Biochemist: The target is holo-[acyl-carrier-protein] synthase from Gammaproteobacteria: MIYGTGVDLTTISRIRRAHERFGERFARRFLHAEEWLQYTRHNRPERFLAKRFAVKEAAVKALGTGERQGVLLSDFYVIHDALGRPELHADGEAACLCRRHGIDALHVSLSDEGDTVAAFVILECR

The starting antibody Fv, numbered sequentially along each chain, is: VH: QVQLQESGPGLVKPSETLSLTCTVSGFSVRNTFLHWVRQAPGKGLEWLGVIFTKVIQEYNTPFTSRLTISVDTSKNQFSLKLSSVTAADTAVYYCARLDDEYLDHWGQGTLVTVSS VL: EIVLTQSPDFQSVTPKEKVTITCRASQSVSSKLHWYQQKPDQSPKLLIKHASTLESGIPSRFSGSGSGTDFTLTINSLEAEDAATYYCQQSYSAKSTFGQGTKLEIK

Structural biologist: Every structure and binding outcome here comes from computation rather than experiment.

Biochemist: Does heavy Glu101→Gly, in CDR-H3, make a weaker binder?

Structural biologist: Yes, it is predicted to be weaker, so the start stays. The edit removes a negative charge, but neither design has a reliable pose, so contacts can't explain why.

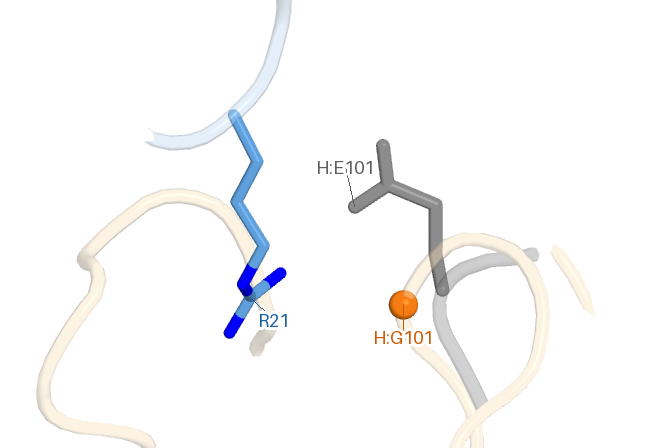
Heavy Glu101→Gly near target Arg21, with the old binder laid onto the new pose, the old side chain gray, the new orange and the target's residues blue. Dashes in these pictures mark polar contacts in a single prediction; the text follows the consensus of the predictions, so the two can differ.

Biochemist: Does heavy Phe33→Tyr, in CDR-H1, outperform the start?

Structural biologist: No, it is predicted to underperform. The ring gains a hydroxyl, but the antibody's placement remains uncertain, and so does the cause.

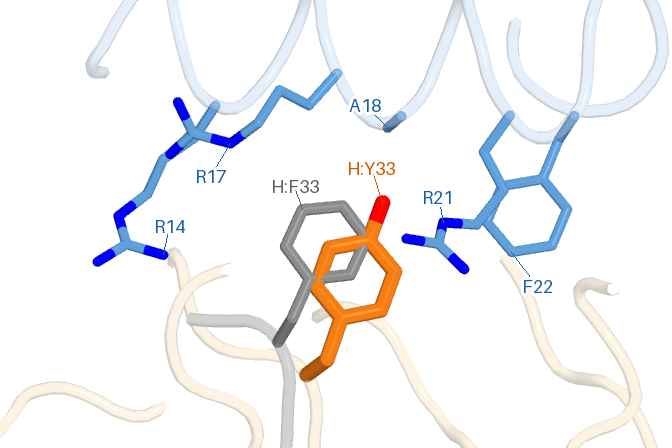
Heavy Phe33→Tyr with target Arg17, Arg21 and Phe22.

Biochemist: What is your verdict on heavy Ile56→Trp, in CDR-H2: help, hindrance or neither?

Structural biologist: A predicted hindrance. Tryptophan is much bulkier, though without a dependable pose I can't point to a clash.

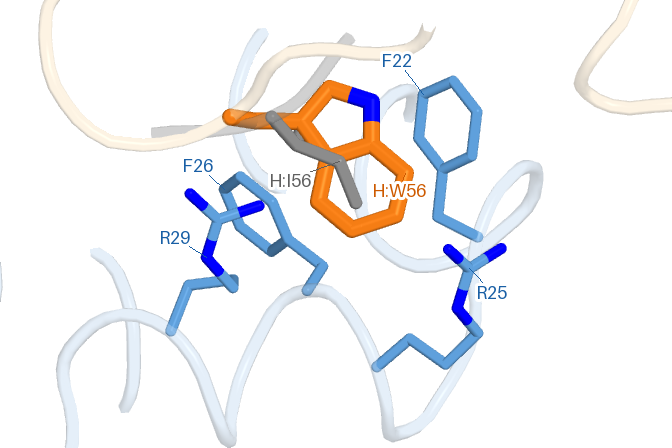
Heavy Ile56→Trp with target Phe22, Arg25, Phe26 and Arg29.

Biochemist: With heavy Phe52→Ile/Glu101→Asp, would the complex be more or less stable?

Structural biologist: Less stable, as modelled. CDR-H2 loses a ring and a CDR-H3 acid shortens, but the pose is unresolved and neither edit can be blamed alone.

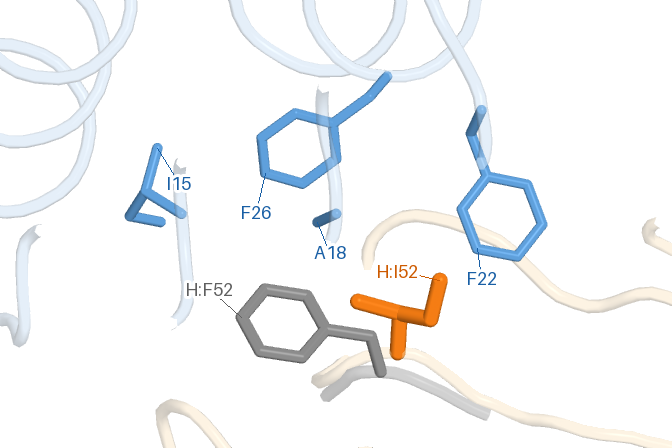
Heavy Phe52→Ile with target Ile15, Ala18, Phe22 and Phe26.

Biochemist: Does heavy Phe33→Leu weaken binding?

Structural biologist: It strengthens predicted binding, in fact, and this mutant becomes the best design so far. A well-defined pose appears, with the leucine against target Arg17, Arg21 and Phe22. A smaller, nonaromatic hydrophobe may fit this helical surface better than phenylalanine or tyrosine.

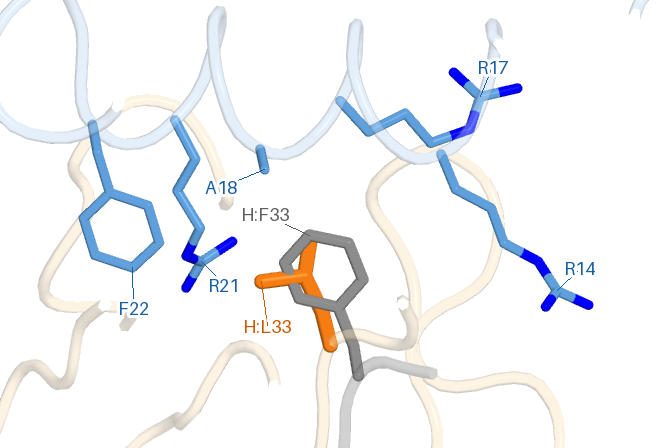
Heavy Phe33→Leu with target Arg17, Arg21 and Phe22.

Biochemist: Does adding heavy Val55→Tyr/Ile56→Glu, in CDR-H2, beat that design?

Structural biologist: No, it is predicted to do far worse. Heavy Val55 lies against target Phe26, Arg29 and Phe53, with a backbone hydrogen bond to Arg29, while heavy Ile56 meets target Phe22, Arg25, Phe26 and Arg29. The mutant has no clear placement, perhaps because added bulk, added charge or both disturb this aromatic patch.

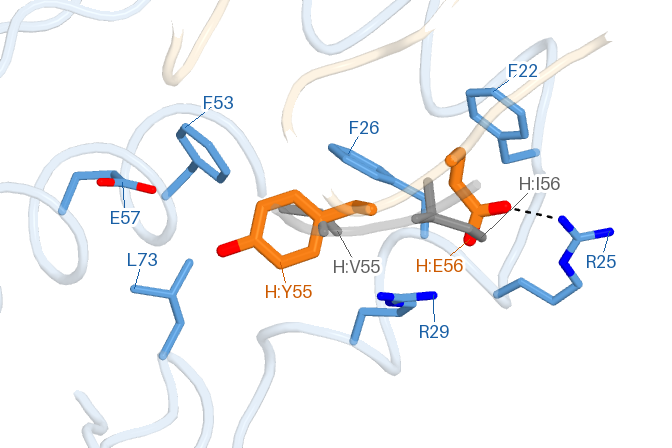
Heavy Val55→Tyr/Ile56→Glu with target Phe22, Phe26, Arg29 and Phe53.

Biochemist: Is heavy Asn31→Asp/Glu58→Ala a help or a hindrance?

Structural biologist: A large predicted hindrance. Heavy Asn31, in CDR-H1, rests on target Arg14, and heavy Glu58, in CDR-H2, touches target Phe22 and forms a salt bridge with Arg25. The mutant's pose is uncertain. Losing that bridge is a plausible cost, but the edits aren't separated.

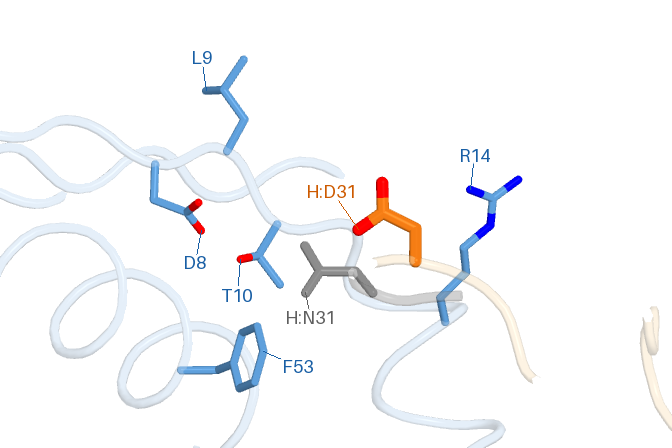
Heavy Asn31→Asp with target Asp8, Arg14 and Phe53.

Biochemist: Would heavy Thr32→Gln/His35→Tyr, in CDR-H1, make the complex more or less stable?

Structural biologist: About equally stable by prediction, so the pair isn't kept. Heavy Thr32 only grazes target Arg14, and heavy His35 target Arg21. The glutamine sits more fully against Arg14 and the tyrosine hydrogen-bonds to Arg21, but light Ala94 loses contact with target Phe22. Gains and losses may cancel.

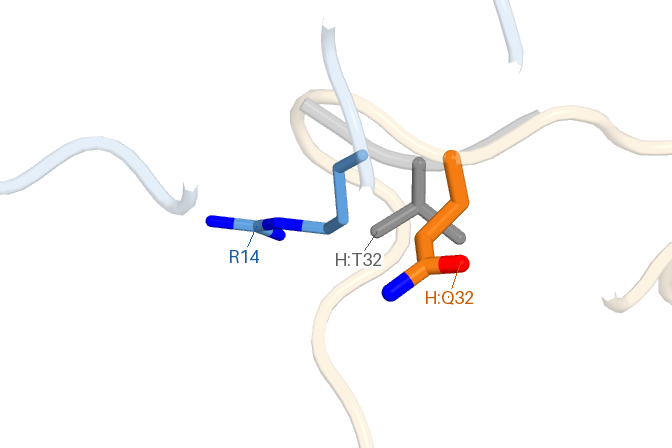
Heavy Thr32→Gln with target Arg14.

Biochemist: Is the heavy Ile56→Leu mutant a weaker binder?

Structural biologist: Yes, it is computed to be weaker. Isoleucine nestles among target Phe22, Arg25, Phe26 and Arg29, whereas leucine yields no trustworthy pose. Since the two are isomers, I infer that shape matters here as well as hydrophobicity.

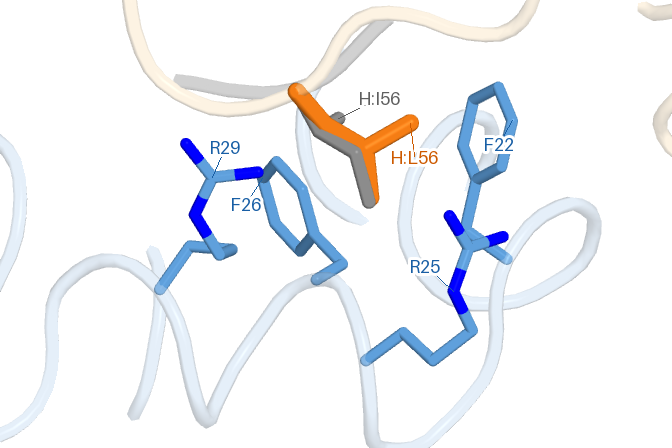
Heavy Ile56→Leu with target Phe22, Arg25, Phe26 and Arg29.

Biochemist: Does heavy Phe52→Ile/Val55→Tyr outperform the best design so far?

Structural biologist: No, its predicted binding falls far short. Heavy Phe52 presses against target Ile15, Ala18, Phe26 and Phe53, sharing the last two with heavy Val55. The mutant can't be placed reliably. Shrinking one side chain and enlarging the other may spoil their joint fit.

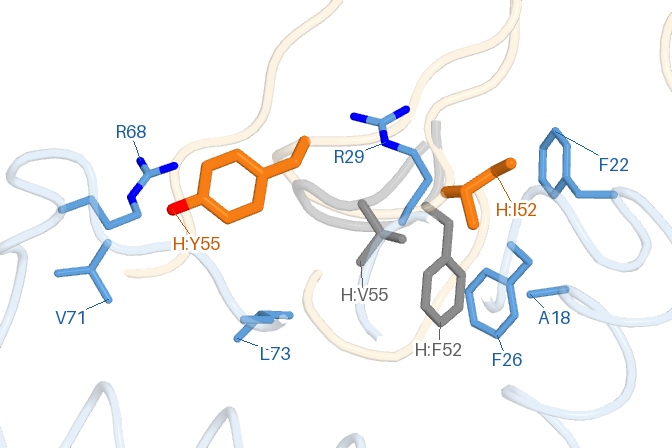
Heavy Phe52→Ile/Val55→Tyr laid onto the earlier design's pose, with target Ala18, Phe26, Arg29 and Leu73.

Biochemist: And heavy Lys54→Tyr/Leu98→Asp: help, hindrance or neither?

Structural biologist: A predicted help, and both edits carry forward. In CDR-H2, heavy Lys54 has no consistent partner, while the tyrosine hydrogen-bonds to target Glu57 and lies against it, Glu67 and Leu73. In CDR-H3, heavy Leu98 merely brushes target Arg21, while the aspartate forms a salt bridge with it. Heavy Thr53 also picks up target Phe53, though light Ala94 loses target Phe22. Either edit could supply the gain, since each gives an underused position a partner.

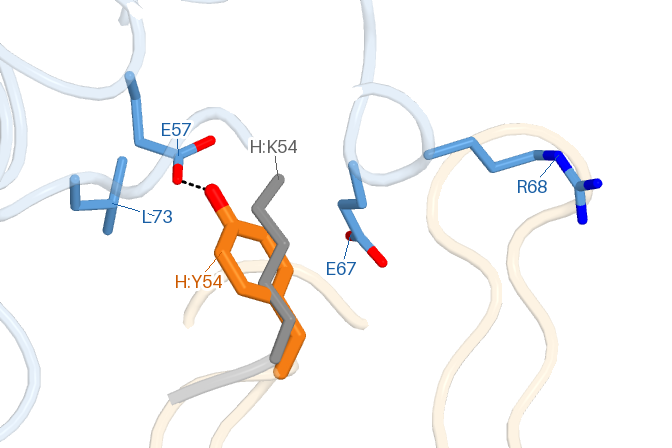
Heavy Lys54→Tyr with target Glu57, Glu67, Arg68 and Leu73.

Biochemist: If heavy Leu33→Lys goes in, is the complex more or less stable?

Structural biologist: Far less stable in the prediction. The leucine now contacts target Arg17 and Phe22, and lysine leaves the pose undetermined. A positive charge probably suits neither the arginine nor the nonpolar packing.

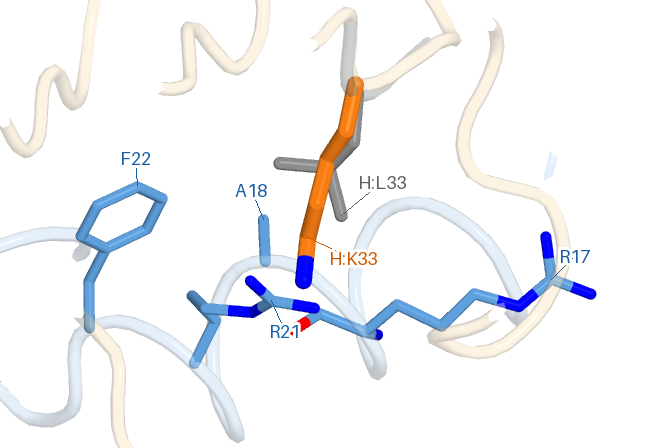
Heavy Leu33→Lys laid onto the earlier design's pose, with target Arg17, Ala18, Arg21 and Phe22.

Biochemist: Does heavy Phe52→Met make a weaker binder?

Structural biologist: Yes, it is expected to be much weaker. Phenylalanine's contacts with target Ile15, Ala18, Phe26 and Phe53 give way to an uncertain pose. Methionine is hydrophobic too, so this site seems to prefer a broad, rigid ring.

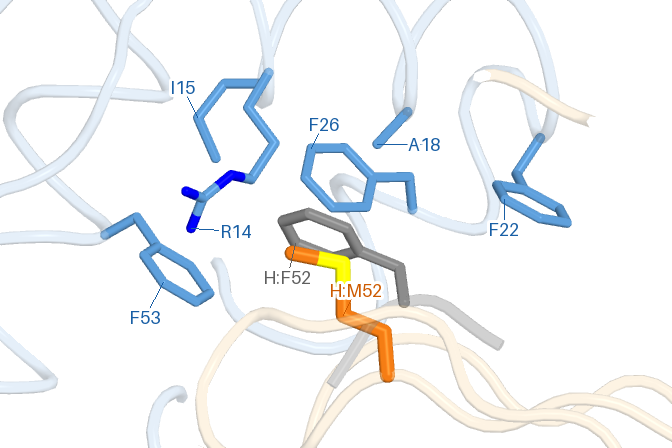
Heavy Phe52→Met with target Ile15, Ala18, Phe26 and Phe53.

Biochemist: Does heavy Gln57→Glu/Glu101→Gly outperform the best design so far?

Structural biologist: Yes, by a wide predicted margin, and both edits stay. Heavy Gln57, in CDR-H2, skims target Phe22, Arg25 and Arg29, while the glutamate forms a salt bridge with Arg29. Heavy Glu101 sits near the like-charged target Glu20, and glycine removes that charge while just brushing target Arg21. Light Ala94 regains target Phe22, heavy Thr53 loses target Phe53, and heavy Arg97 is no longer close to target Arg14.

Better charge matching is the likely reason. Glycine alone fares worse in the starting design, so any benefit from it would depend on the other edits.

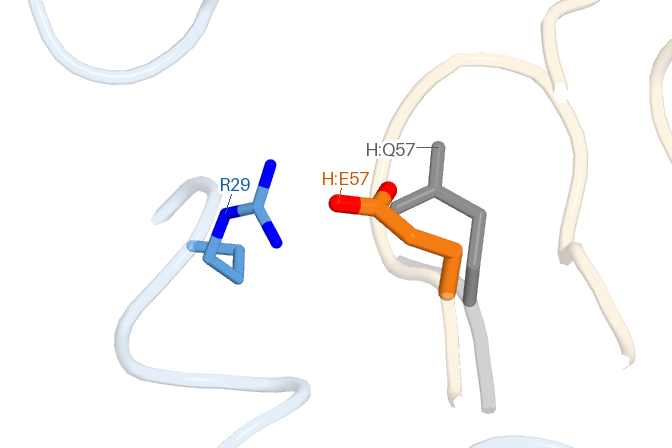
Heavy Gln57→Glu with target Arg29.

Biochemist: What is your verdict on heavy Glu57→Tyr/light Ala94→Gly?

Structural biologist: A major hindrance to predicted binding, so neither is kept. The tyrosine trades the salt bridge with target Arg29 for glancing contacts with Phe22 and Arg25. In CDR-L3, light Ala94 rests against target Arg21 and Phe22, whereas glycine makes a backbone hydrogen bond to Arg21. That bond apparently can't offset the combined losses.

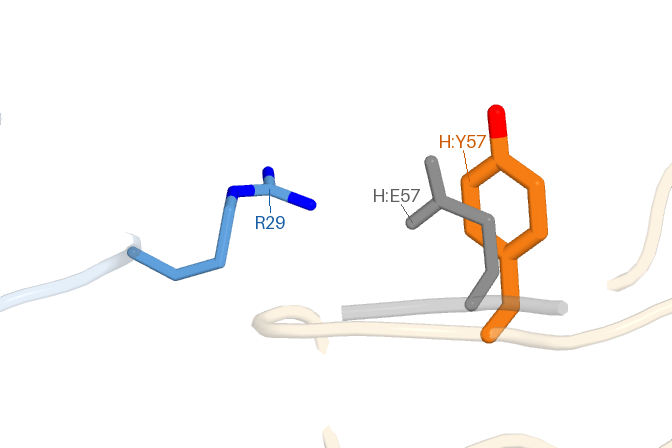
Heavy Glu57→Tyr with target Arg29.

Biochemist: Which design comes out best overall?

Structural biologist: The one carrying heavy Phe33→Leu/Lys54→Tyr/Gln57→Glu/Leu98→Asp/Glu101→Gly. It has a confidently modelled interface and is predicted to bind far better than the start: VH: QVQLQESGPGLVKPSETLSLTCTVSGFSVRNTLLHWVRQAPGKGLEWLGVIFTYVIEEYNTPFTSRLTISVDTSKNQFSLKLSSVTAADTAVYYCARDDDGYLDHWGQGTLVTVSS VL: EIVLTQSPDFQSVTPKEKVTITCRASQSVSSKLHWYQQKPDQSPKLLIKHASTLESGIPSRFSGSGSGTDFTLTINSLEAEDAATYYCQQSYSAKSTFGQGTKLEIK

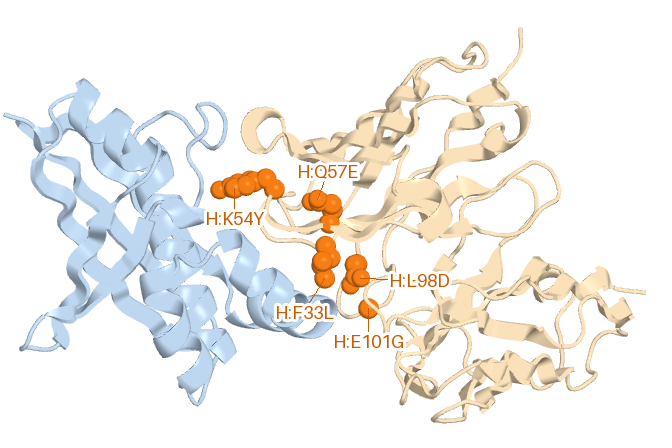
The whole final complex, with the target pale blue, the binder pale orange and side chains that differ from the start as orange spheres.

Biochemist: So what does this target want from a binder?

Structural biologist: The predictions favor a closely fitted hydrophobic core on the target's helices. That means an aromatic ring at heavy 52 against target Ile15, Ala18 and Phe26, with beta-branched heavy Val55 and Ile56 around target Phe26. Modest nonpolar residues, heavy Leu33, heavy Val50 and light Ala94, cover target Phe22.

Around that core, they favor acids facing arginines: heavy Glu57, Glu58, Asp98, Asp99 and framework Asp72 pair with target Arg29, Arg25, Arg21, Arg17 and Arg68, respectively. Heavy Tyr54 hydrogen-bonds to target Glu57, and heavy Arg30 forms salt bridges with target Asp8 and Glu57. Many of these preferences rest on modelled contacts or paired edits alone.

The predictions disfavor a ring or a positive charge at heavy 33, losing the ring at heavy 52, and reshaping heavy 56. Bulk at heavy 55 and giving up the salt bridges look costly too, as may an acid at heavy 101, beside target Glu20.